# Side-chain requirements of a helical minibinder against IalB

The site considered here, on invasion protein IalB from Paracoccaceae, poses a problem of mixed chemistry. Its β-strands display aromatic and aliphatic side chains among charged and polar ones, so a binder must cover the nonpolar surface while accommodating groups that are costly to strip of water.

The target sequence, which may represent a single domain, is: MKAEAKREGAKRIGARLAAAALALAAAAAAPAQATAQQSTNRVEAFRDWSVFTADAGGPVCWIVTQPQSSVATRSGKPVQVQRGDIYLTVAVRPRQGVNSEIAMVAGYPFRDGSTVKAEVGSRSFELFTEGENAWTYPNDDGEIINAMKAGAAIVMTGVSSRGTTTIDRFSLLGFTDALTSAQTRCK

The starting minibinder, 65 residues long, is: SSDELKKRLEMNEKLKFSLIVKPALKKDKSDDDDEDARIEIARLEAEIEVYREIEEVLIALIEAS

The binder's first helix lies across the strands. Its M11, K14 and L15 gather around target W135, its F17, I20, V21 and A24 surround target W62, and its L25 and D28 reach target F52. All structures here are computed, and every effect on binding is a prediction rather than a measurement. Each variant is made from, and compared with, the best design so far, called the incumbent.

1. L25F replaces a leucine that rests against target F52, V64 and Y87. In this variant, the predicted interaction is greatly weakened, and the starting design stays. No reliable pose emerges, so the idea that a rigid ring fits poorly in the leucine's place is only an inference.

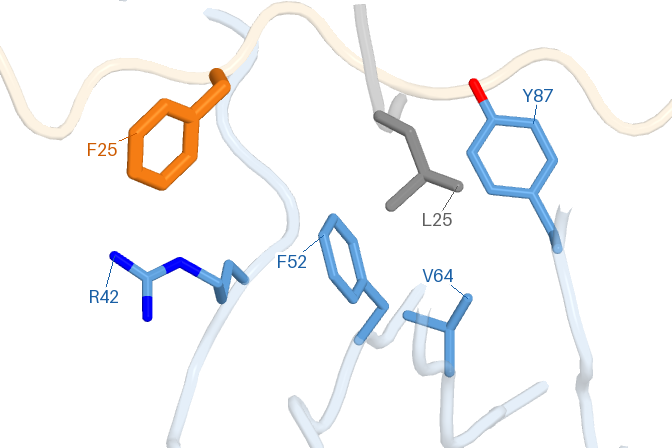
L25F laid onto the earlier pose, with the old side chain gray, the new one orange, and target R42, F52, V64 and Y87 blue. Here and below, any dashes link polar atoms that lie close in one sampled model; only those that persist from model to model count as bonds in the text.

2. E13Q neutralizes a glutamate that only grazes target R93 and Q96. With it in place, the binder is predicted to bind far better, and the variant becomes the incumbent. Q13 settles against target Q96, the pose shifts, and binder S18 loses its hydrogen bond to target N133. An amide may be cheaper to desolvate than a carboxylate, though the contacts alone do not explain so large a gain.

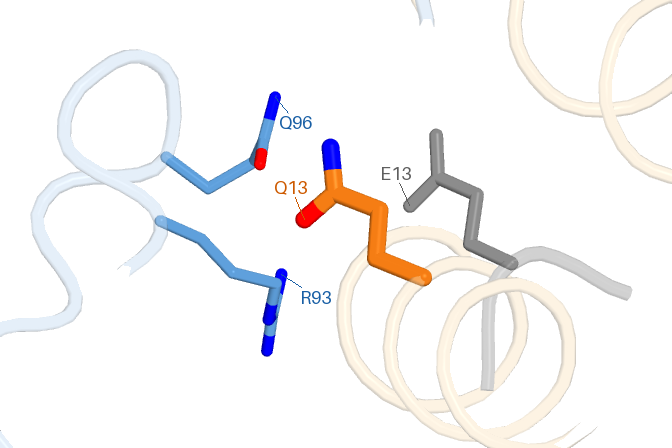
E13Q beside target R93 and Q96.

3. E10D shortens an acidic residue that has no stable target contact. For predicted binding, the substitution is inconsequential, and it is not kept. In a shifted pose, D10 lies near the like charge of target E101, while binder K14 gains contact with that glutamate. The two effects may offset each other.

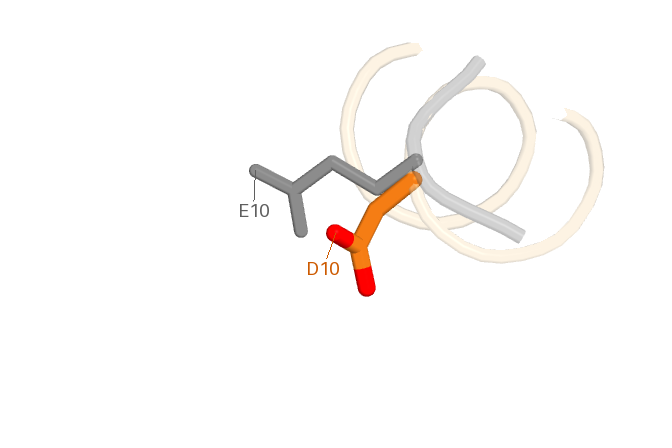
E10D, with no target residue near enough to be drawn.

4. V21W enlarges a valine that touches target W62 and Y87. The modelled interaction is much weakened, and the incumbent stands. The indole reaches target F52, W62, V64, Y87 and T89, while binder K22 meets target Y87 and the backbone of binder I20 hydrogen-bonds to target T40. The pose also moves, suggesting that these added contacts come at the cost of a well-seated helix.

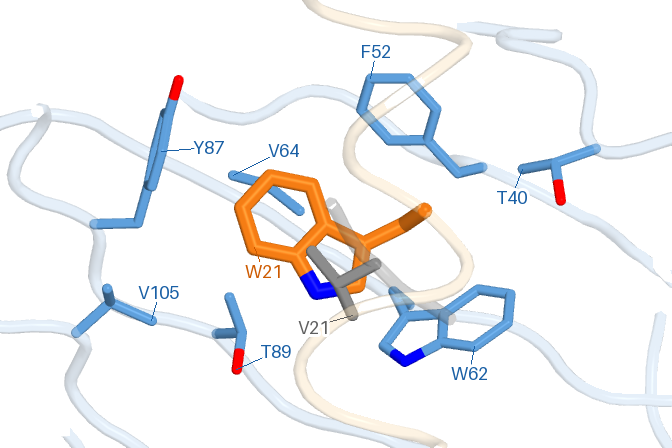
V21W among target F52, W62, V64, Y87 and T89.

5. I20T puts a smaller, polar residue in place of an isoleucine lying on target W62. The binder is expected to bind about as well as before, and I20 is retained. Threonine still touches W62, and a shift restores the hydrogen bond from binder S18 to target N133. A smaller β-branched side chain apparently suffices here.

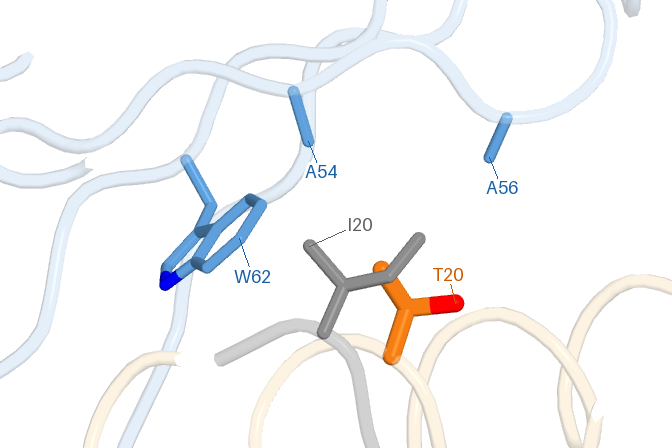
I20T near target A54, A56 and W62.

6. M11Y/E49Y/E53H alters a methionine lying on target F128 and W135, along with two second-helix glutamates that lack lasting contacts. For predicted binding, the combination is harmful, and it is discarded. Y11 keeps target W135 but trades F128 for E130, the other two positions remain unengaged, and binder E55 gains a hydrogen bond to target Q96 as the pose shifts. No single substitution can be blamed.

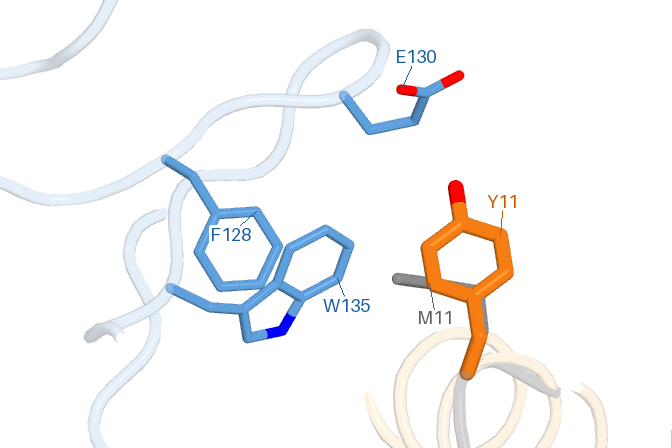
M11Y with target F128, E130 and W135.

7. L15E/F17W/E55A changes a leucine on target W135, a phenylalanine set among target V60, W62, A91 and R93, and a glutamate that brushes target Q96. The computed interaction is severely weakened, leaving the incumbent in place. The variant cannot be positioned with confidence. Placing a charge against target W135 and crowding the phenylalanine's site are both plausible causes.

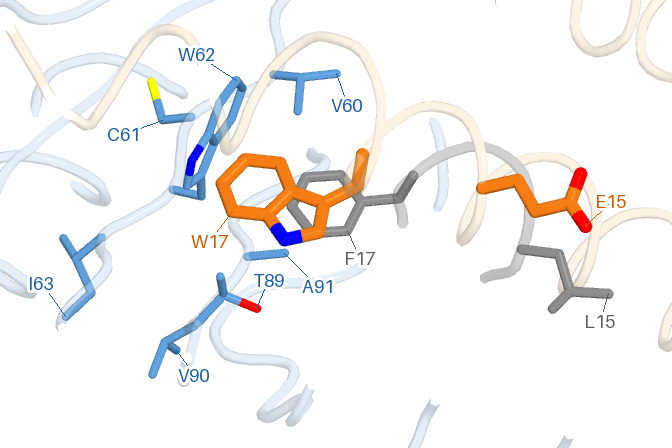
F17W and L15E laid onto the earlier pose, with target V60, W62, T89 and A91.

8. Q13N/L25Y/D32N replaces the glutamine on target Q96, the leucine on target F52, V64 and Y87, and a loop aspartate with no regular partner. The binder is predicted to bind worse, and the set is dropped. N13 still meets target Q96, but Y25 leaves the leucine's partners to touch target D85 and hydrogen-bond to Q66. Together with L25F, this suggests that rings suit the position poorly, although the tyrosine is not tested alone.

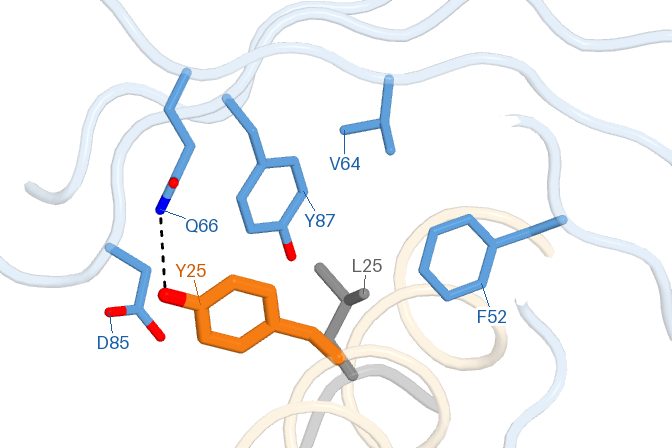
L25Y with target F52, V64, Q66, D85 and Y87.

9. F17L/A24I/D32W changes the phenylalanine on target V60, W62, A91 and R93, an alanine on target N41, F52 and W62, and the same free loop residue. The effect on modelled binding is very harmful, and none is kept. In the shifted pose, L17 no longer reaches target V60, I24 loses target N41, and W32 finds no partner. An underfilled site at position 17 or excess bulk at 24 could be responsible.

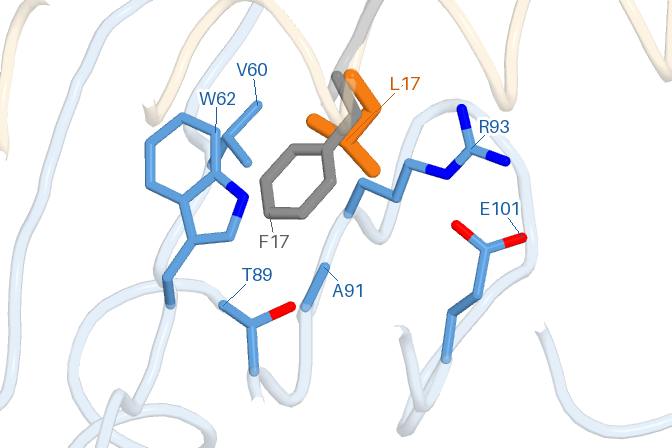
F17L with target V60, W62, A91 and R93.

10. E49R reverses a second-helix charge that has no persistent target contact. The predicted interaction is preserved, and the incumbent is unchanged. Although the pose shifts, the arginine is equally unengaged, which probably explains the indifference.

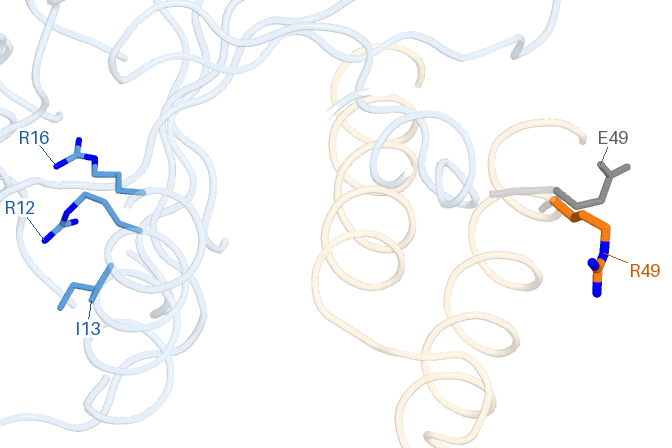
E49R with target R12, I13 and R16.

11. M11L/P23K/R38K replaces the methionine on target F128 and W135, plus a proline and an arginine that make no consistent contact. The binder is predicted to bind better, and all three substitutions pass into the new incumbent. The pose shifts, L11 touches target E130 and W135, and binder E55 hydrogen-bonds to target Q96. The same contacts appear in the weaker variant 6, so they do not explain the gain by themselves. Removing a proline may regularize the first helix, but that contribution is not isolated.

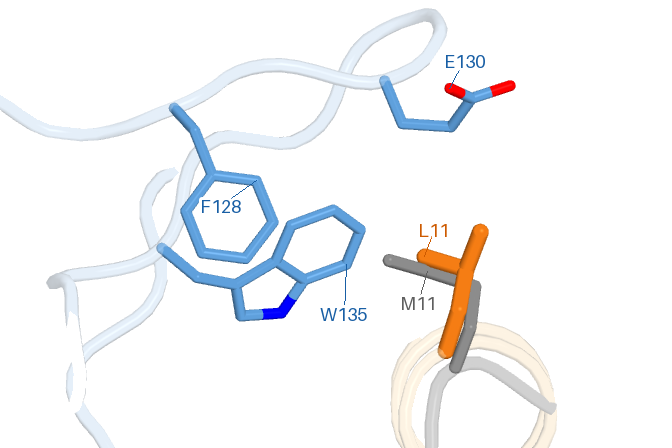
M11L with target F128, E130 and W135.

12. Q13R/F17H/K29R alters the glutamine on target Q96, the phenylalanine on target V60, W62, A91 and R93, and a lysine now salt-bridged to target D85. For predicted binding, the set makes little difference and is not adopted. Both arginines preserve the earlier contacts, H17 loses only target V60, and binder S18 regains its hydrogen bond to target N133. The flat imidazole may stand in for much of the phenyl ring.

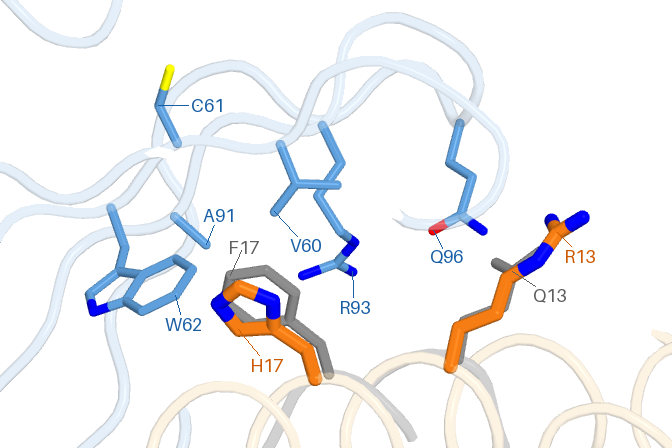
F17H and Q13R with target V60, W62, A91, R93 and Q96.

13. S2K/K29R/R52E changes the lysine paired with target D85 and two residues without steady partners. The computed interaction is maintained, and the incumbent remains. R29 keeps the salt bridge while K2 and E52 stay unengaged, consistent with either cation serving at position 29.

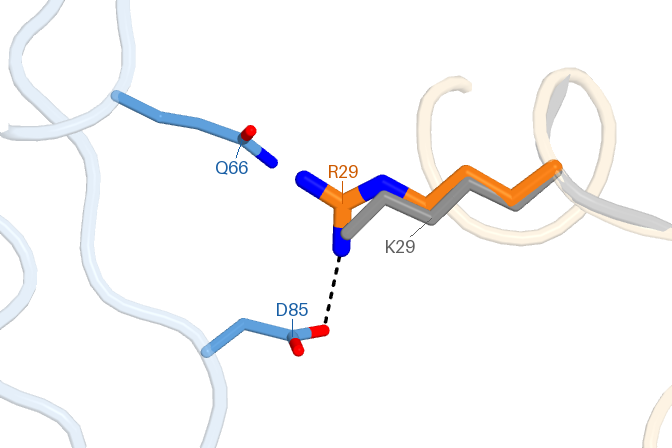
K29R near target Q66 and D85, with the old binder laid onto the new pose.

14. L11M/K14Q/A24Q affects the leucine on target E130 and W135, the alanine on target F52 and W62, and a lysine that pairs with target E101 while lying across F128 and W135, near R93. The binder is expected to bind far worse, and the variant is rejected. No dependable pose is found. Since earlier designs accommodate methionine at position 11, losing the lysine's charge or enlarging the alanine seems the likelier cause.

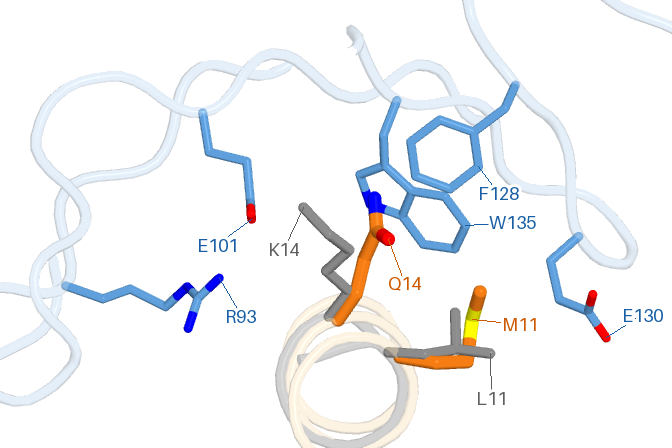
K14Q and L11M laid onto the earlier pose, with target R93, E101, F128, E130 and W135.

15. L15P/K16M/D28Y replaces the leucine on target E130 and W135, a lysine that skims target Q96, and an aspartate that pairs with target R42 and touches F52. For predicted binding, the combination is highly damaging and is set aside. Y28 contacts both of the aspartate's partners, with a hydrogen bond replacing the salt bridge, and M16 remains marginal. P15 disengages, binder L11 loses target E130 and W135, and binder K14 loses target F128. This cluster of losses suggests that proline distorts the helix locally.

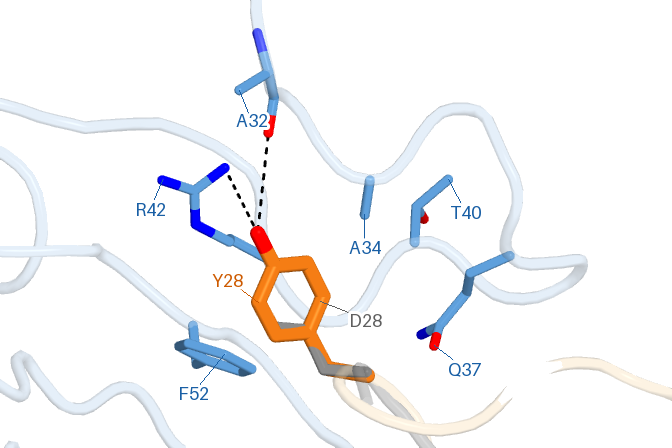
D28Y with target Q37, T40, R42 and F52.

16. F17H/K29R/E49D changes the phenylalanine on target V60, W62, A91 and R93, the lysine paired with target D85, and an unengaged glutamate. The modelled interaction is essentially unchanged, so the incumbent holds. H17 and R29 behave as in variant 12, D49 forms a salt bridge with target R16, and binder L11 loses target E130. Histidine again appears tolerable, while the added ion pair brings no evident net benefit.

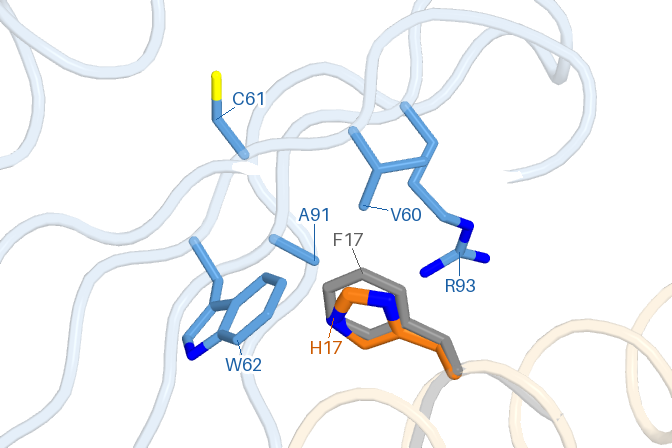
F17H with target V60, W62, A91 and R93, the old binder laid onto the new pose.

17. L15V/K29E/D32E alters the leucine on target E130 and W135, the lysine paired with target D85, and the free loop aspartate. The binder is predicted to bind about the same, and the set is not carried forward. V15 retains target W135, E29 sits near the like charge of target D85, and E32 touches target Q37. The salt bridge at position 29 therefore seems dispensable, unless the other changes compensate.

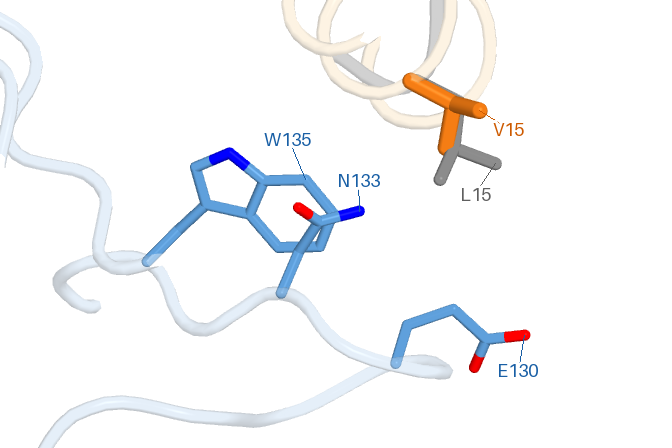
L15V with target E130, N133 and W135.

The best design overall is variant 11, which carries M11L/E13Q/P23K/R38K and is predicted to bind far better than the start, through a confidently modelled interface. Its sequence is: SSDELKKRLELNQKLKFSLIVKKALKKDKSDDDDEDAKIEIARLEAEIEVYREIEEVLIALIEAS

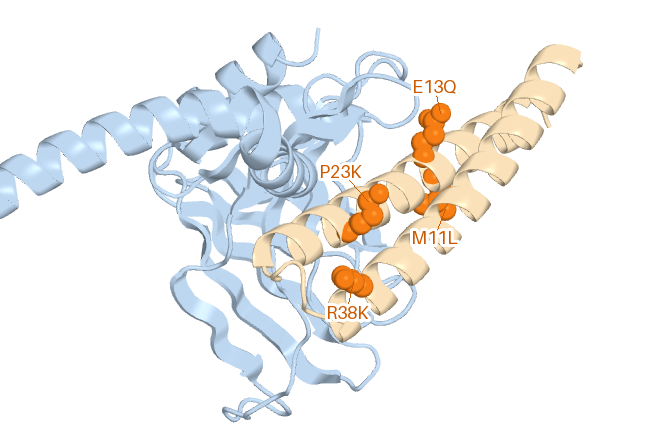
The final complex, with the target pale blue, the binder pale orange, and side chains that differ from the start as orange spheres.

The predictions favor a continuous helix whose side chains match the space around the target's aromatic residues. Near target W62 and F52, that means binder F17, compact V21 and A24, and aliphatic L25, with histidine at 17 and threonine at 20 apparently tolerated. Near target W135, the favored design places aliphatic residues at 11 and 15 beside K14, which pairs with target E101. Further along the helix, binder D28 pairs with target R42. The clearest single gain comes from glutamine in place of glutamate at 13, beside target Q96, whereas charge at binder positions 29 and 49 seems to matter little.

The predictions disfavor tryptophan at 21 and aromatic rings at 25. With less certainty, because the substitutions occur in combination, they also argue against enlarging A24, neutralizing K14, placing leucine or tryptophan at 17, and introducing proline or glutamate at 15.